Side-chain replacements in a nanobody against a bacterial MoaD/ThiS family protein

The nanobody covered a surface made of the target's N-terminal strands, part of its C-terminal strand and the neighbouring loops. This face of the bacterial MoaD/ThiS family protein offered small hydrophobic side chains, exposed backbone, an arginine and several acidic residues.

Target sequence: MQIVLRSNFDIAGMQGGDTVELREGASVRSLLDLVAQRCQLTLIDSKSGQIKGSDFTIILNGKEYPFWPQGLATPLQDADVVQILVMPLAGG

Starting nanobody: QVQLQESGGGLVQAGGSLRLSCVASGRTSSNNIDVWFRQAPGKERKFVAAIDNGGANYAESVKGRFTISRDNAKNTVHLQMNSLKPEDTAVYYCHSIDLNTQERYWGKGTQVTVSS

The two are predicted to dock like this:
């Protein structure tokens, strides 16, 4: 299963938009864990299990993370487009 | 119902250029992500380029050589391919995701063959 990964900044190990290969039935969480490992970033708060929304916005096929009914357990489909946006913090 | 049809493929010498087109008939919204993929025989499908209202992005292997563009008034997506190499030989597919409805569409593909 192949996922199209996009970002608004260069992320170490990912350049210019690319395909990430995952096993069938993999969740958005599995993708984010792989990205975090490759880029040495923390995308998910270990205590809450939620996206660190002050630092990142994650978008699946044009829908932002808070609006996914299954949250991080949302199963991915072949050719899904996932965007990872590093958000500048307003006022600090 | 949306139907995607690719055109512009063919045989070309290395270093040459081709321009692919993907026409989306029946499309009623411009809020889409349009993607080009390619697949060589016996290989996994690979991302080539994507475009939406926010801009375009490319696979590293084609950056600087390929340009994706979109004409929303004609519901057409283009892939300008310059400096073609034999490793660009593949069937090229257009793919579209409607960001409002989450509906997905695939074209049937167009063959590009780059001879050395």
């Amino acid at each position: 299963m192949q996922i199209v990964l996009r970002s608004n900044f260069d992320i170490a190990g990912m350049q210019g938009g690319d395909t990430v290969e995952l096993r069938e039935g993999a969740s958005v969480r599995s993708l984010l864990d792989l990205v975090a490992q490759r880029c040495q970033l923390t995308l998910i708060d270990s205590k809450s299990g939620q996206i660190k929304g002050s630092d990142f916005t994650i978008i699946l096929n044009g829908k932002e993370y808070p609006f996914w009914p299954q949250g991080l357990a949302t199963p991915l489909q072949d050719a899904d487009v996932v965007q990872i946006l590093v958000m500048p913090l307003a006022g600090g | 119902q949306v139907q995607l049809q690719e055109s512009g493929g063919g045989l070309v010498q290395a270093g040459g250029s081709l321009r692919l087109s993907c026409v989306a008939s029946g499309r009623t919204s411009s809020n889409n992500i349009d993607v080009w993929f390619r697949q060589a025989p016996g290989k996994e499908r690979k991302f080539v380029a994507a475009i939406d209202n926010g801009g375009a992005n490319y696979a590293e292997s084609v950056k600087g050589r390929f340009t994706i563009s979109r004409d929303n008034a004609k519901n057409t997506v283009h892939l300008q391919m310059n400096s073609l190499k034999p490793e660009d030989t593949a069937v090229y597919y257009c793919h579209s995701i409607d960001l409002n409805t989450q509906e997905r569409y695939w074209g049937k593909g167009t063959q590009v063959t780059v001879s050395s």

All structures and changes in binding described here came from computer predictions, with no laboratory measurement. Positions are numbered sequentially along each chain, without an antibody numbering scheme.

In the starting model, the binder's framework residues F37, F47 and W106 lay over a patch that included target V4 and A79, while binder R45 formed a salt bridge with target D78. CDR2 gathered around target R6, and CDR1 reached target V81 through I33. CDR3 ran along the target's N61 to K63 and Q77 to D80 loops. Each variant was made from the running best and compared with it.

1. The first variant combined I to R at position 33, A to D at position 56, Y to F at position 58 and Q to Y at position 102. It ranked far lower than the start. No reliable pose emerged, so the new contacts were unknown. Binder I33 had rested on target V81, and binder Q102 had hydrogen-bonded to the backbone of target N61. Disturbing either could have mattered, whereas positions 56 and 58 had made little contact.

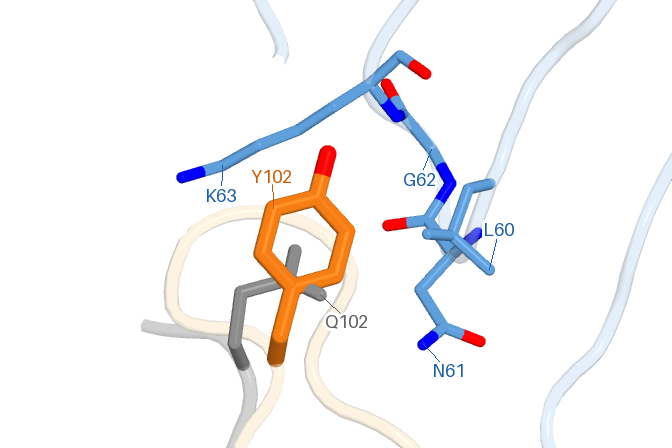
Q to Y at position 102, overlaid on the earlier pose near target L60 to K63, with the old side chain gray, the new one orange and target residues blue. In every panel, a dashed line is a polar contact in that particular model; only those that persist from model to model count as bonds in the text.

2. H to Y at position 95 and L to I at position 99, both in CDR3, were predicted to improve binding. Y95 kept the histidine's packing on target A79 and added a hydrogen bond to its backbone, plausibly through tyrosine's longer reach. I99 touched target G62 but gave up N61, while binder I33 gained target N61 and binder I97 gained target V81. The pair was carried forward as the running best, with the credit undivided.

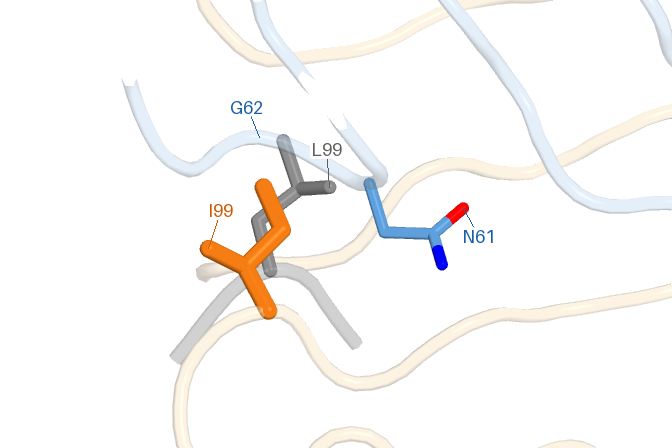
L to I at position 99, beside target N61 and G62.

3. Y to G at position 58, in CDR2, was favored by the calculation and became the running best. Neither residue had more than a glancing contact with the target. Elsewhere, binder A50 settled against target R6 and binder K63 hydrogen-bonded to target Q15, while binder F37 left target A79. The benefit may have come from a small shift in how the nanobody sat.

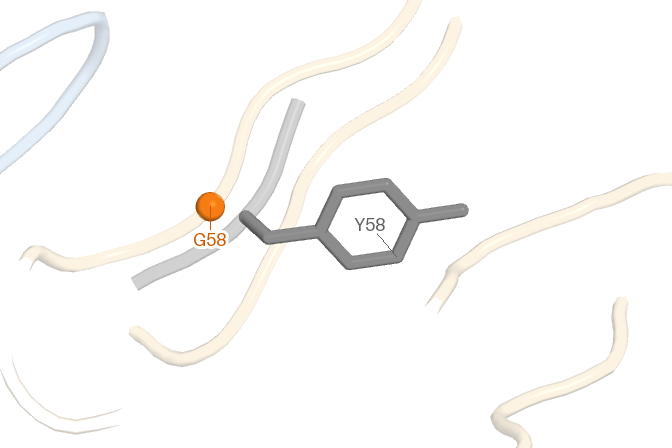
Y to G at position 58, with no target residue near enough to be drawn.

4. Next came N to D at position 57, G to Y at position 58, I to L at position 97 and R to K at position 104. The modelled interface improved, and all four were kept in the running best. D57 turned a hydrogen bond with target R6 into a salt bridge, joining binder D52 at that arginine. The restored Y58 made a backbone-to-backbone hydrogen bond with target G17, and binder F47 regained a backbone hydrogen bond to target T19. L97 kept target N61 but lost V81. K104 preserved the salt bridge to target D80 and the hydrogen bond to the D78 backbone, and packed on D80 in place of Q77. The added charge pairing was an attractive explanation, though no replacement was isolated.

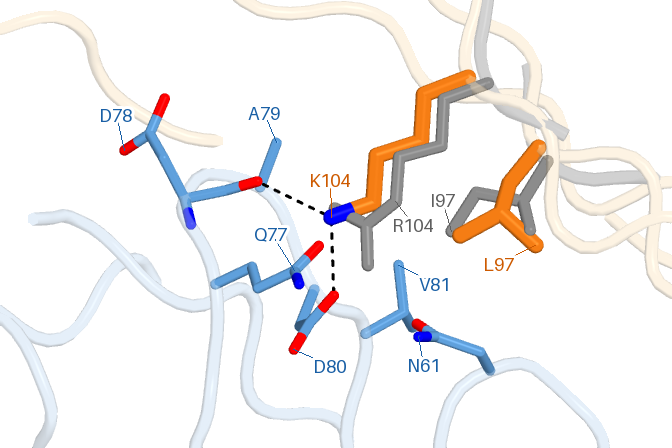
R to K at position 104 and I to L at position 97, with target N61 and Q77 to V81.

5. I to Y at position 33, Y to Q at position 58, Y to I at position 95 and K to N at position 104 were together expected to reduce affinity sharply. The model could not place this variant reliably. Isoleucine had no side-chain group to replace Y95's hydrogen bond to target A79, and neutral asparagine could not form a salt bridge with target D80, but the blame could not be apportioned.

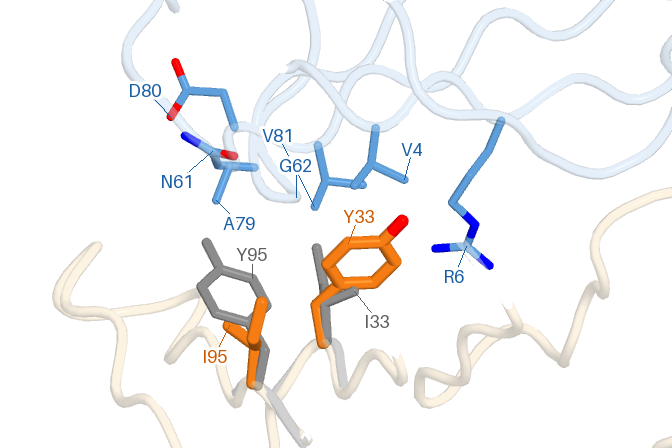
I to Y at position 33 and Y to I at position 95, overlaid on the earlier pose with target residues including N61, A79 and V81.

6. With I to T at position 33 and G to W at position 55, the modelled interface deteriorated greatly. The smaller T33 still touched target V81 but lost N61. W55 packed against target R6, which glycine had only grazed, yet the binder lost contacts with target Q15, G16 and T19. The bulky ring may have nudged CDR2 out of place, or the threonine may have been responsible.

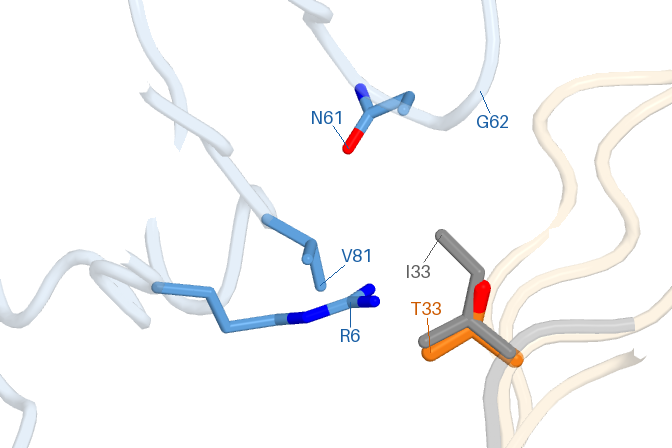
I to T at position 33, among target R6, N61, G62 and V81.

7. A variant with D to A at position 52, G to T at position 55, Y to F at position 95 and L to W at position 97 was strongly disfavored. Its pose was too uncertain to read. The replacements removed a carboxylate paired with target R6 and the hydroxyl available to the target A79 backbone, and added bulk beside target N61. Any of these might have contributed.

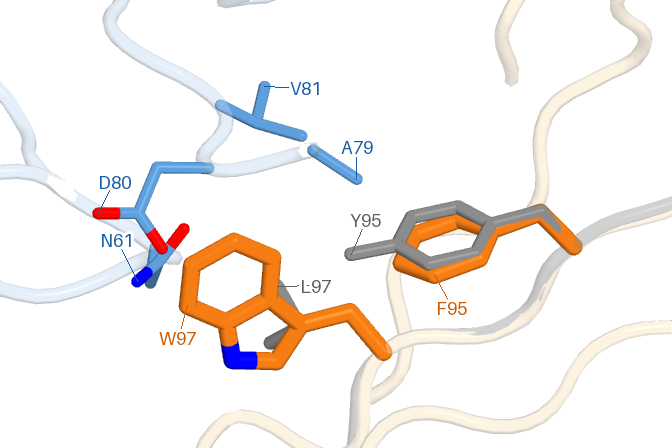
L to W at position 97 and Y to F at position 95, overlaid on the earlier pose near target N61 and A79 to V81.

8. I to T at position 33, Y to T at position 58, L to I at position 97 and K to A at position 104 ranked much lower, with no dependable pose. Isoleucine had already served at position 97 in earlier running bests. Suspicion therefore fell more on the others, including the loss of the charge facing target D80 and the shrinking of the side chain on target N61 and V81.

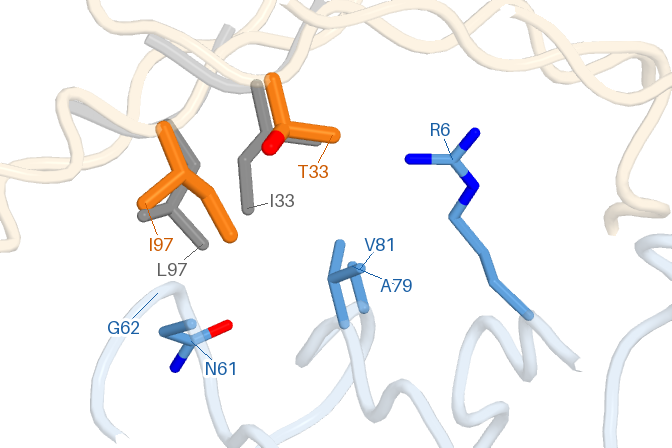
I to T at position 33 and L to I at position 97, with target residues including N61, A79 and V81.

9. D to L at position 57, on its own, was predicted to impair binding severely. The aspartate had paired with target R6 and lain against G16, and the leucine variant found no convincing pose. Leucine could offer the arginine neither a charge nor a side-chain hydrogen bond. Since the original asparagine had been workable, the likely requirement was a polar partner for R6.

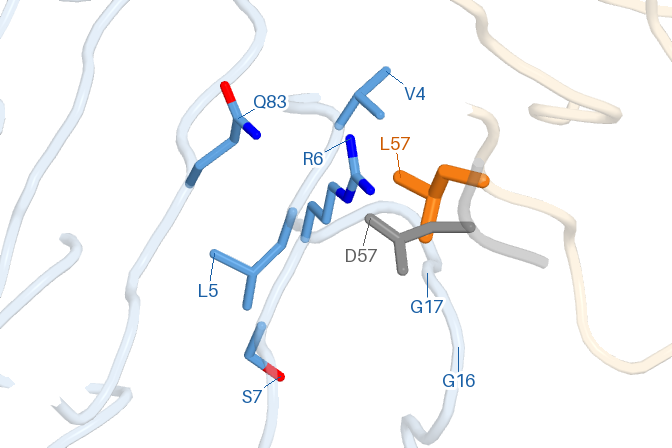
D to L at position 57, with target residues including R6, S7, G16 and G17.

10. D to E at position 52 with Y to K at position 95 ranked far below the running best. E52 still formed the salt bridge with target R6, and K95 still packed on target A79 and bonded to its backbone, so the local contacts did not explain the drop. The losses lay elsewhere: binder F47 on target T19, A50 on target R6, and Y58's backbone bond to target G17. The longer, more flexible side chains may have altered the fit.

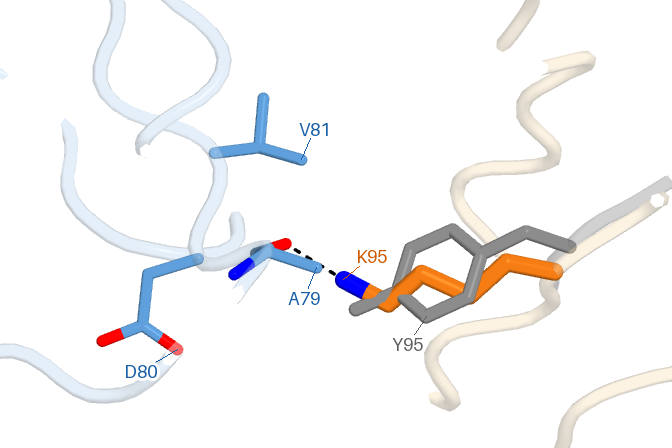
Y to K at position 95, next to target A79, D80 and V81.

11. The calculation heavily disfavored I to R at position 33, D to Y at position 52, Y to S at position 58 and K to L at position 104. No trustworthy complex was obtained. The binder had given up salt bridges to both target R6 and D80, and had put a long, charged side chain where isoleucine met target V81, leaving several possible causes.

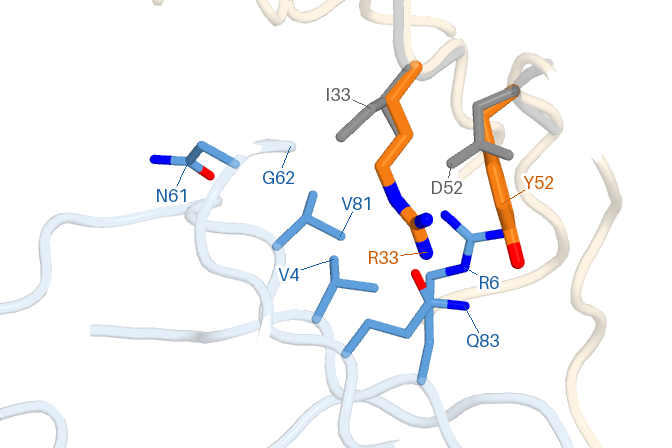
I to R at position 33 and D to Y at position 52, overlaid on the earlier pose with target residues including R6, N61 and V81.

12. D to P at position 57 was expected to reduce affinity greatly. Proline touched target R6 but could not form the salt bridge, and neighbouring binder Y58 lost its backbone hydrogen bond to target G17. As with leucine, a nonpolar side chain seemed a poor partner for the arginine, and proline's rigid backbone may have added to the cost.

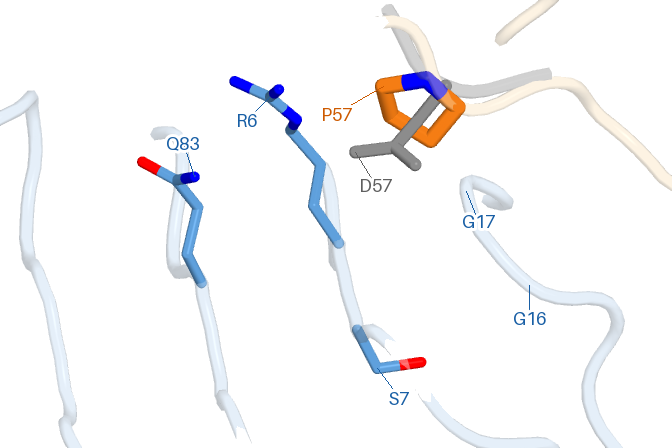
D to P at position 57, near target R6, S7, G16, G17 and Q83.

13. I to F at position 33, tested alone, ranked far lower. Isoleucine had fitted against target N61 and V81, whereas the phenylalanine variant could not be positioned with confidence. Both residues are hydrophobic, so size or shape was the likelier problem. A close fit at this CDR1 position was also consistent with the poor results of variants carrying R, Y or T there.

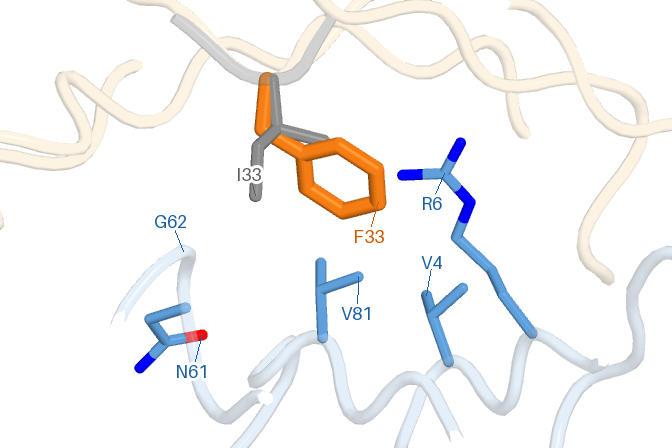
I to F at position 33, overlaid on the earlier pose among target V4, R6, N61, G62 and V81.

14. K to L at position 104 was predicted to impair binding by a wide margin, and left the pose unresolved. Leucine kept a hydrocarbon surface but lacked the amino group that had reached target D80 and the backbone of D78. This suggested that packing alone was not enough against the acidic loop.

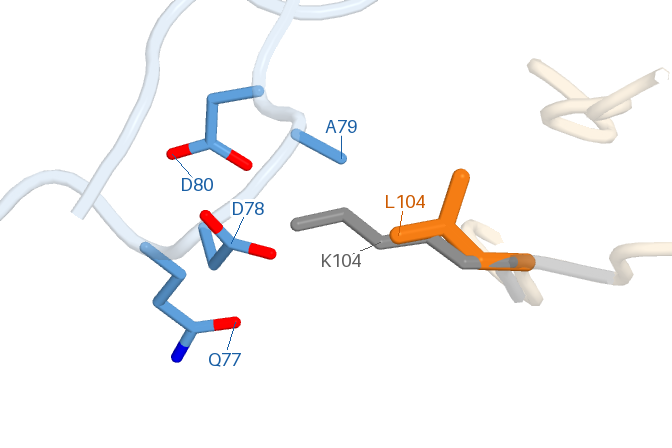
K to L at position 104, overlaid on the earlier pose beside target Q77 to D80.

15. K to E at position 104 was also strongly disfavored, again without a credible pose. In the earlier arrangement, glutamate would have brought a negative charge toward target D78 and D80. Repulsion was plausible, but neutral leucine had also fared badly, so the missing positive charge was the simpler shared explanation.

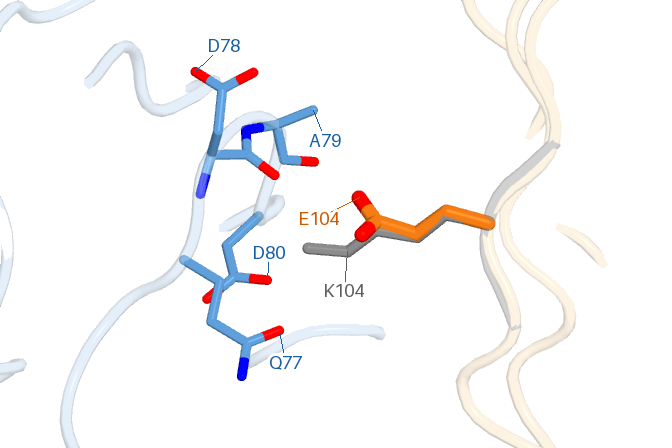
K to E at position 104, overlaid on the earlier pose beside target Q77 to D80.

16. After D to I at position 52 and Y to Q at position 95, the modelled interface deteriorated markedly. I52 only brushed target R6, with the salt bridge gone. Q95 kept the hydrogen bond to the target A79 backbone but lost the packing that the ring had supplied. Binder F37 picked up target A79, while binder I33 lost target V81 and binder F47 lost its G17 packing and T19 hydrogen bond. Either replacement could have loosened the interface.

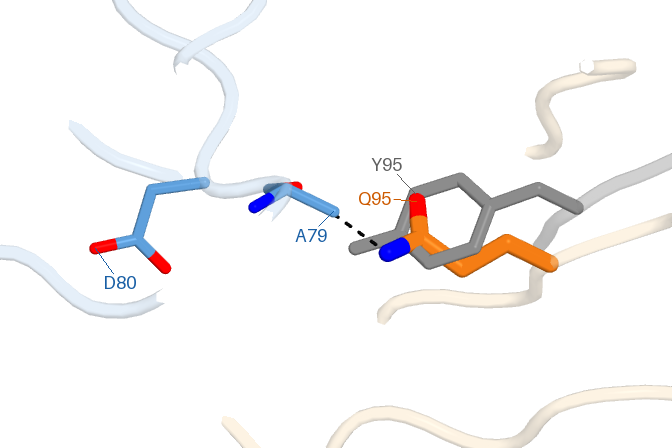
Y to Q at position 95, beside target A79 and D80.

17. I to V at position 99 together with K to V at position 104 ranked much lower and gave no reliable placement. Valine shortened the side chain that had rested on target G62. However, the charge facing target D80 was also removed, which had been costly by itself, so little could be concluded about position 99.

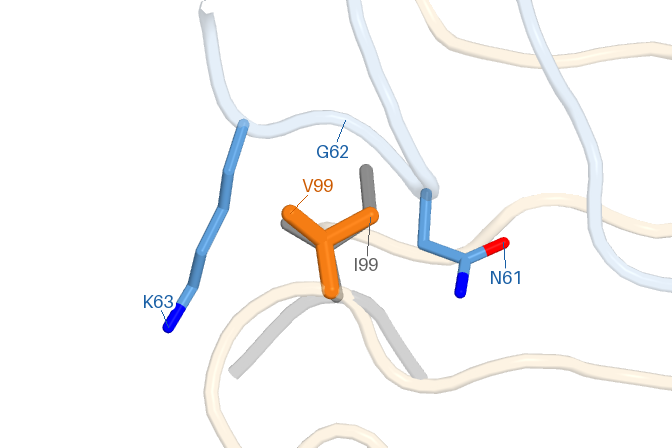
I to V at position 99, near target N61, G62 and K63.

18. Y to H at position 95 and I to L at position 99, restoring the starting residues, were expected to reduce affinity substantially. H95 hardly reached target A79 and lacked the backbone hydrogen bond. L99 lay on target N61 instead of G62, binder I33 lost target N61, and binder L97 gained target V81. This supported the pair from variant 2 in a later background, still without separating its members.

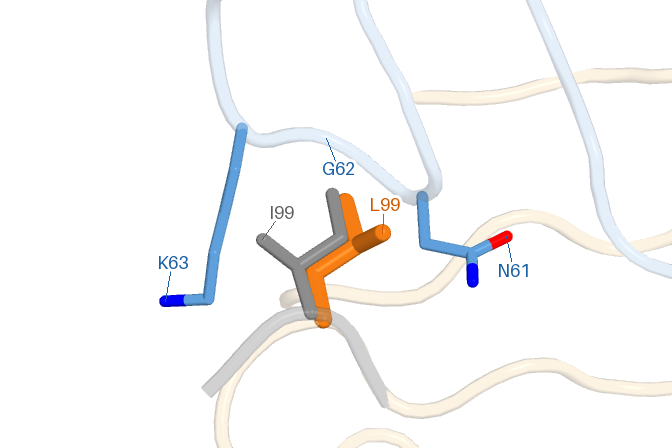
I to L at position 99, near target N61, G62 and K63.

19. D to P at position 52 and L to G at position 97 were predicted to impair binding severely, and the pose was uncertain. One replacement removed a salt bridge to target R6, and the other removed the side chain lying on target N61. Proline and glycine could also have changed the shapes of their loops.

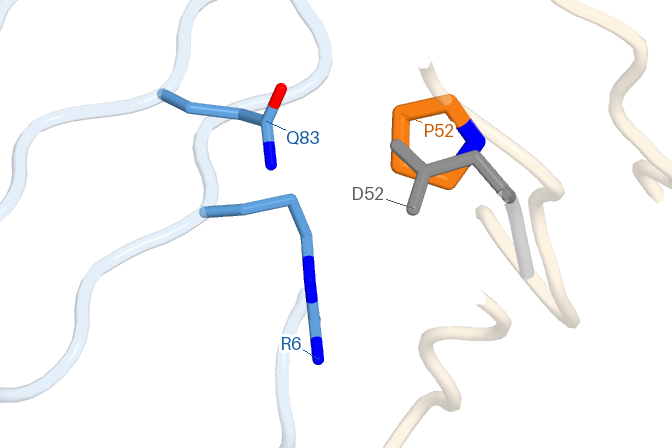
D to P at position 52, with target R6 and Q83.

The best design overall was variant 4, which ranked far higher than the start and had a confidently modelled interface. It carried N to D at position 57, H to Y at position 95, I to L at position 97, L to I at position 99 and R to K at position 104. Position 58 had returned to tyrosine.

Final nanobody: QVQLQESGGGLVQAGGSLRLSCVASGRTSSNNIDVWFRQAPGKERKFVAAIDNGGADYAESVKGRFTISRDNAKNTVHLQMNSLKPEDTAVYYCYSLDINTQEKYWGKGTQVTVSS

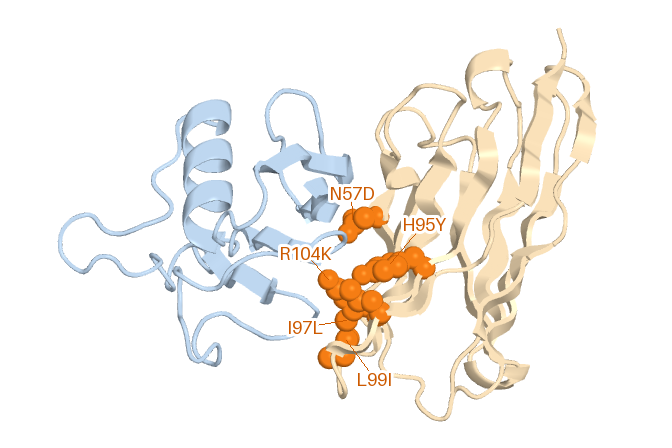
The final complex, with the target pale blue, the binder pale orange and the side chains that differ from the start as orange spheres.

For this target, the predictions favored complementary charges at two sites, with closely fitted packing between them. Binder position 104 needed a positive side chain facing target D80, lysine in the best design and arginine earlier. Position 57 needed a polar partner for target R6, with aspartate in the best design. D52 paired with the same arginine, although it was never replaced alone.

Between these sites, the calculation favored isoleucine at position 33 against target N61 and V81. It also favored Y95, which both packed on and hydrogen-bonded to target A79, in combination with I99 on target G62. Leucine or isoleucine served at position 97, and position 58 accepted tyrosine or glycine. The binder's framework residues F37, R45, F47 and W106 supplied further contacts but were never varied.

The clearest things to avoid, on these predictions, were leucine or glutamate at position 104, leucine or proline at position 57, and phenylalanine at position 33. Replacements that preserved a local contact but came with losses along target Q15 to T19 were also disfavored.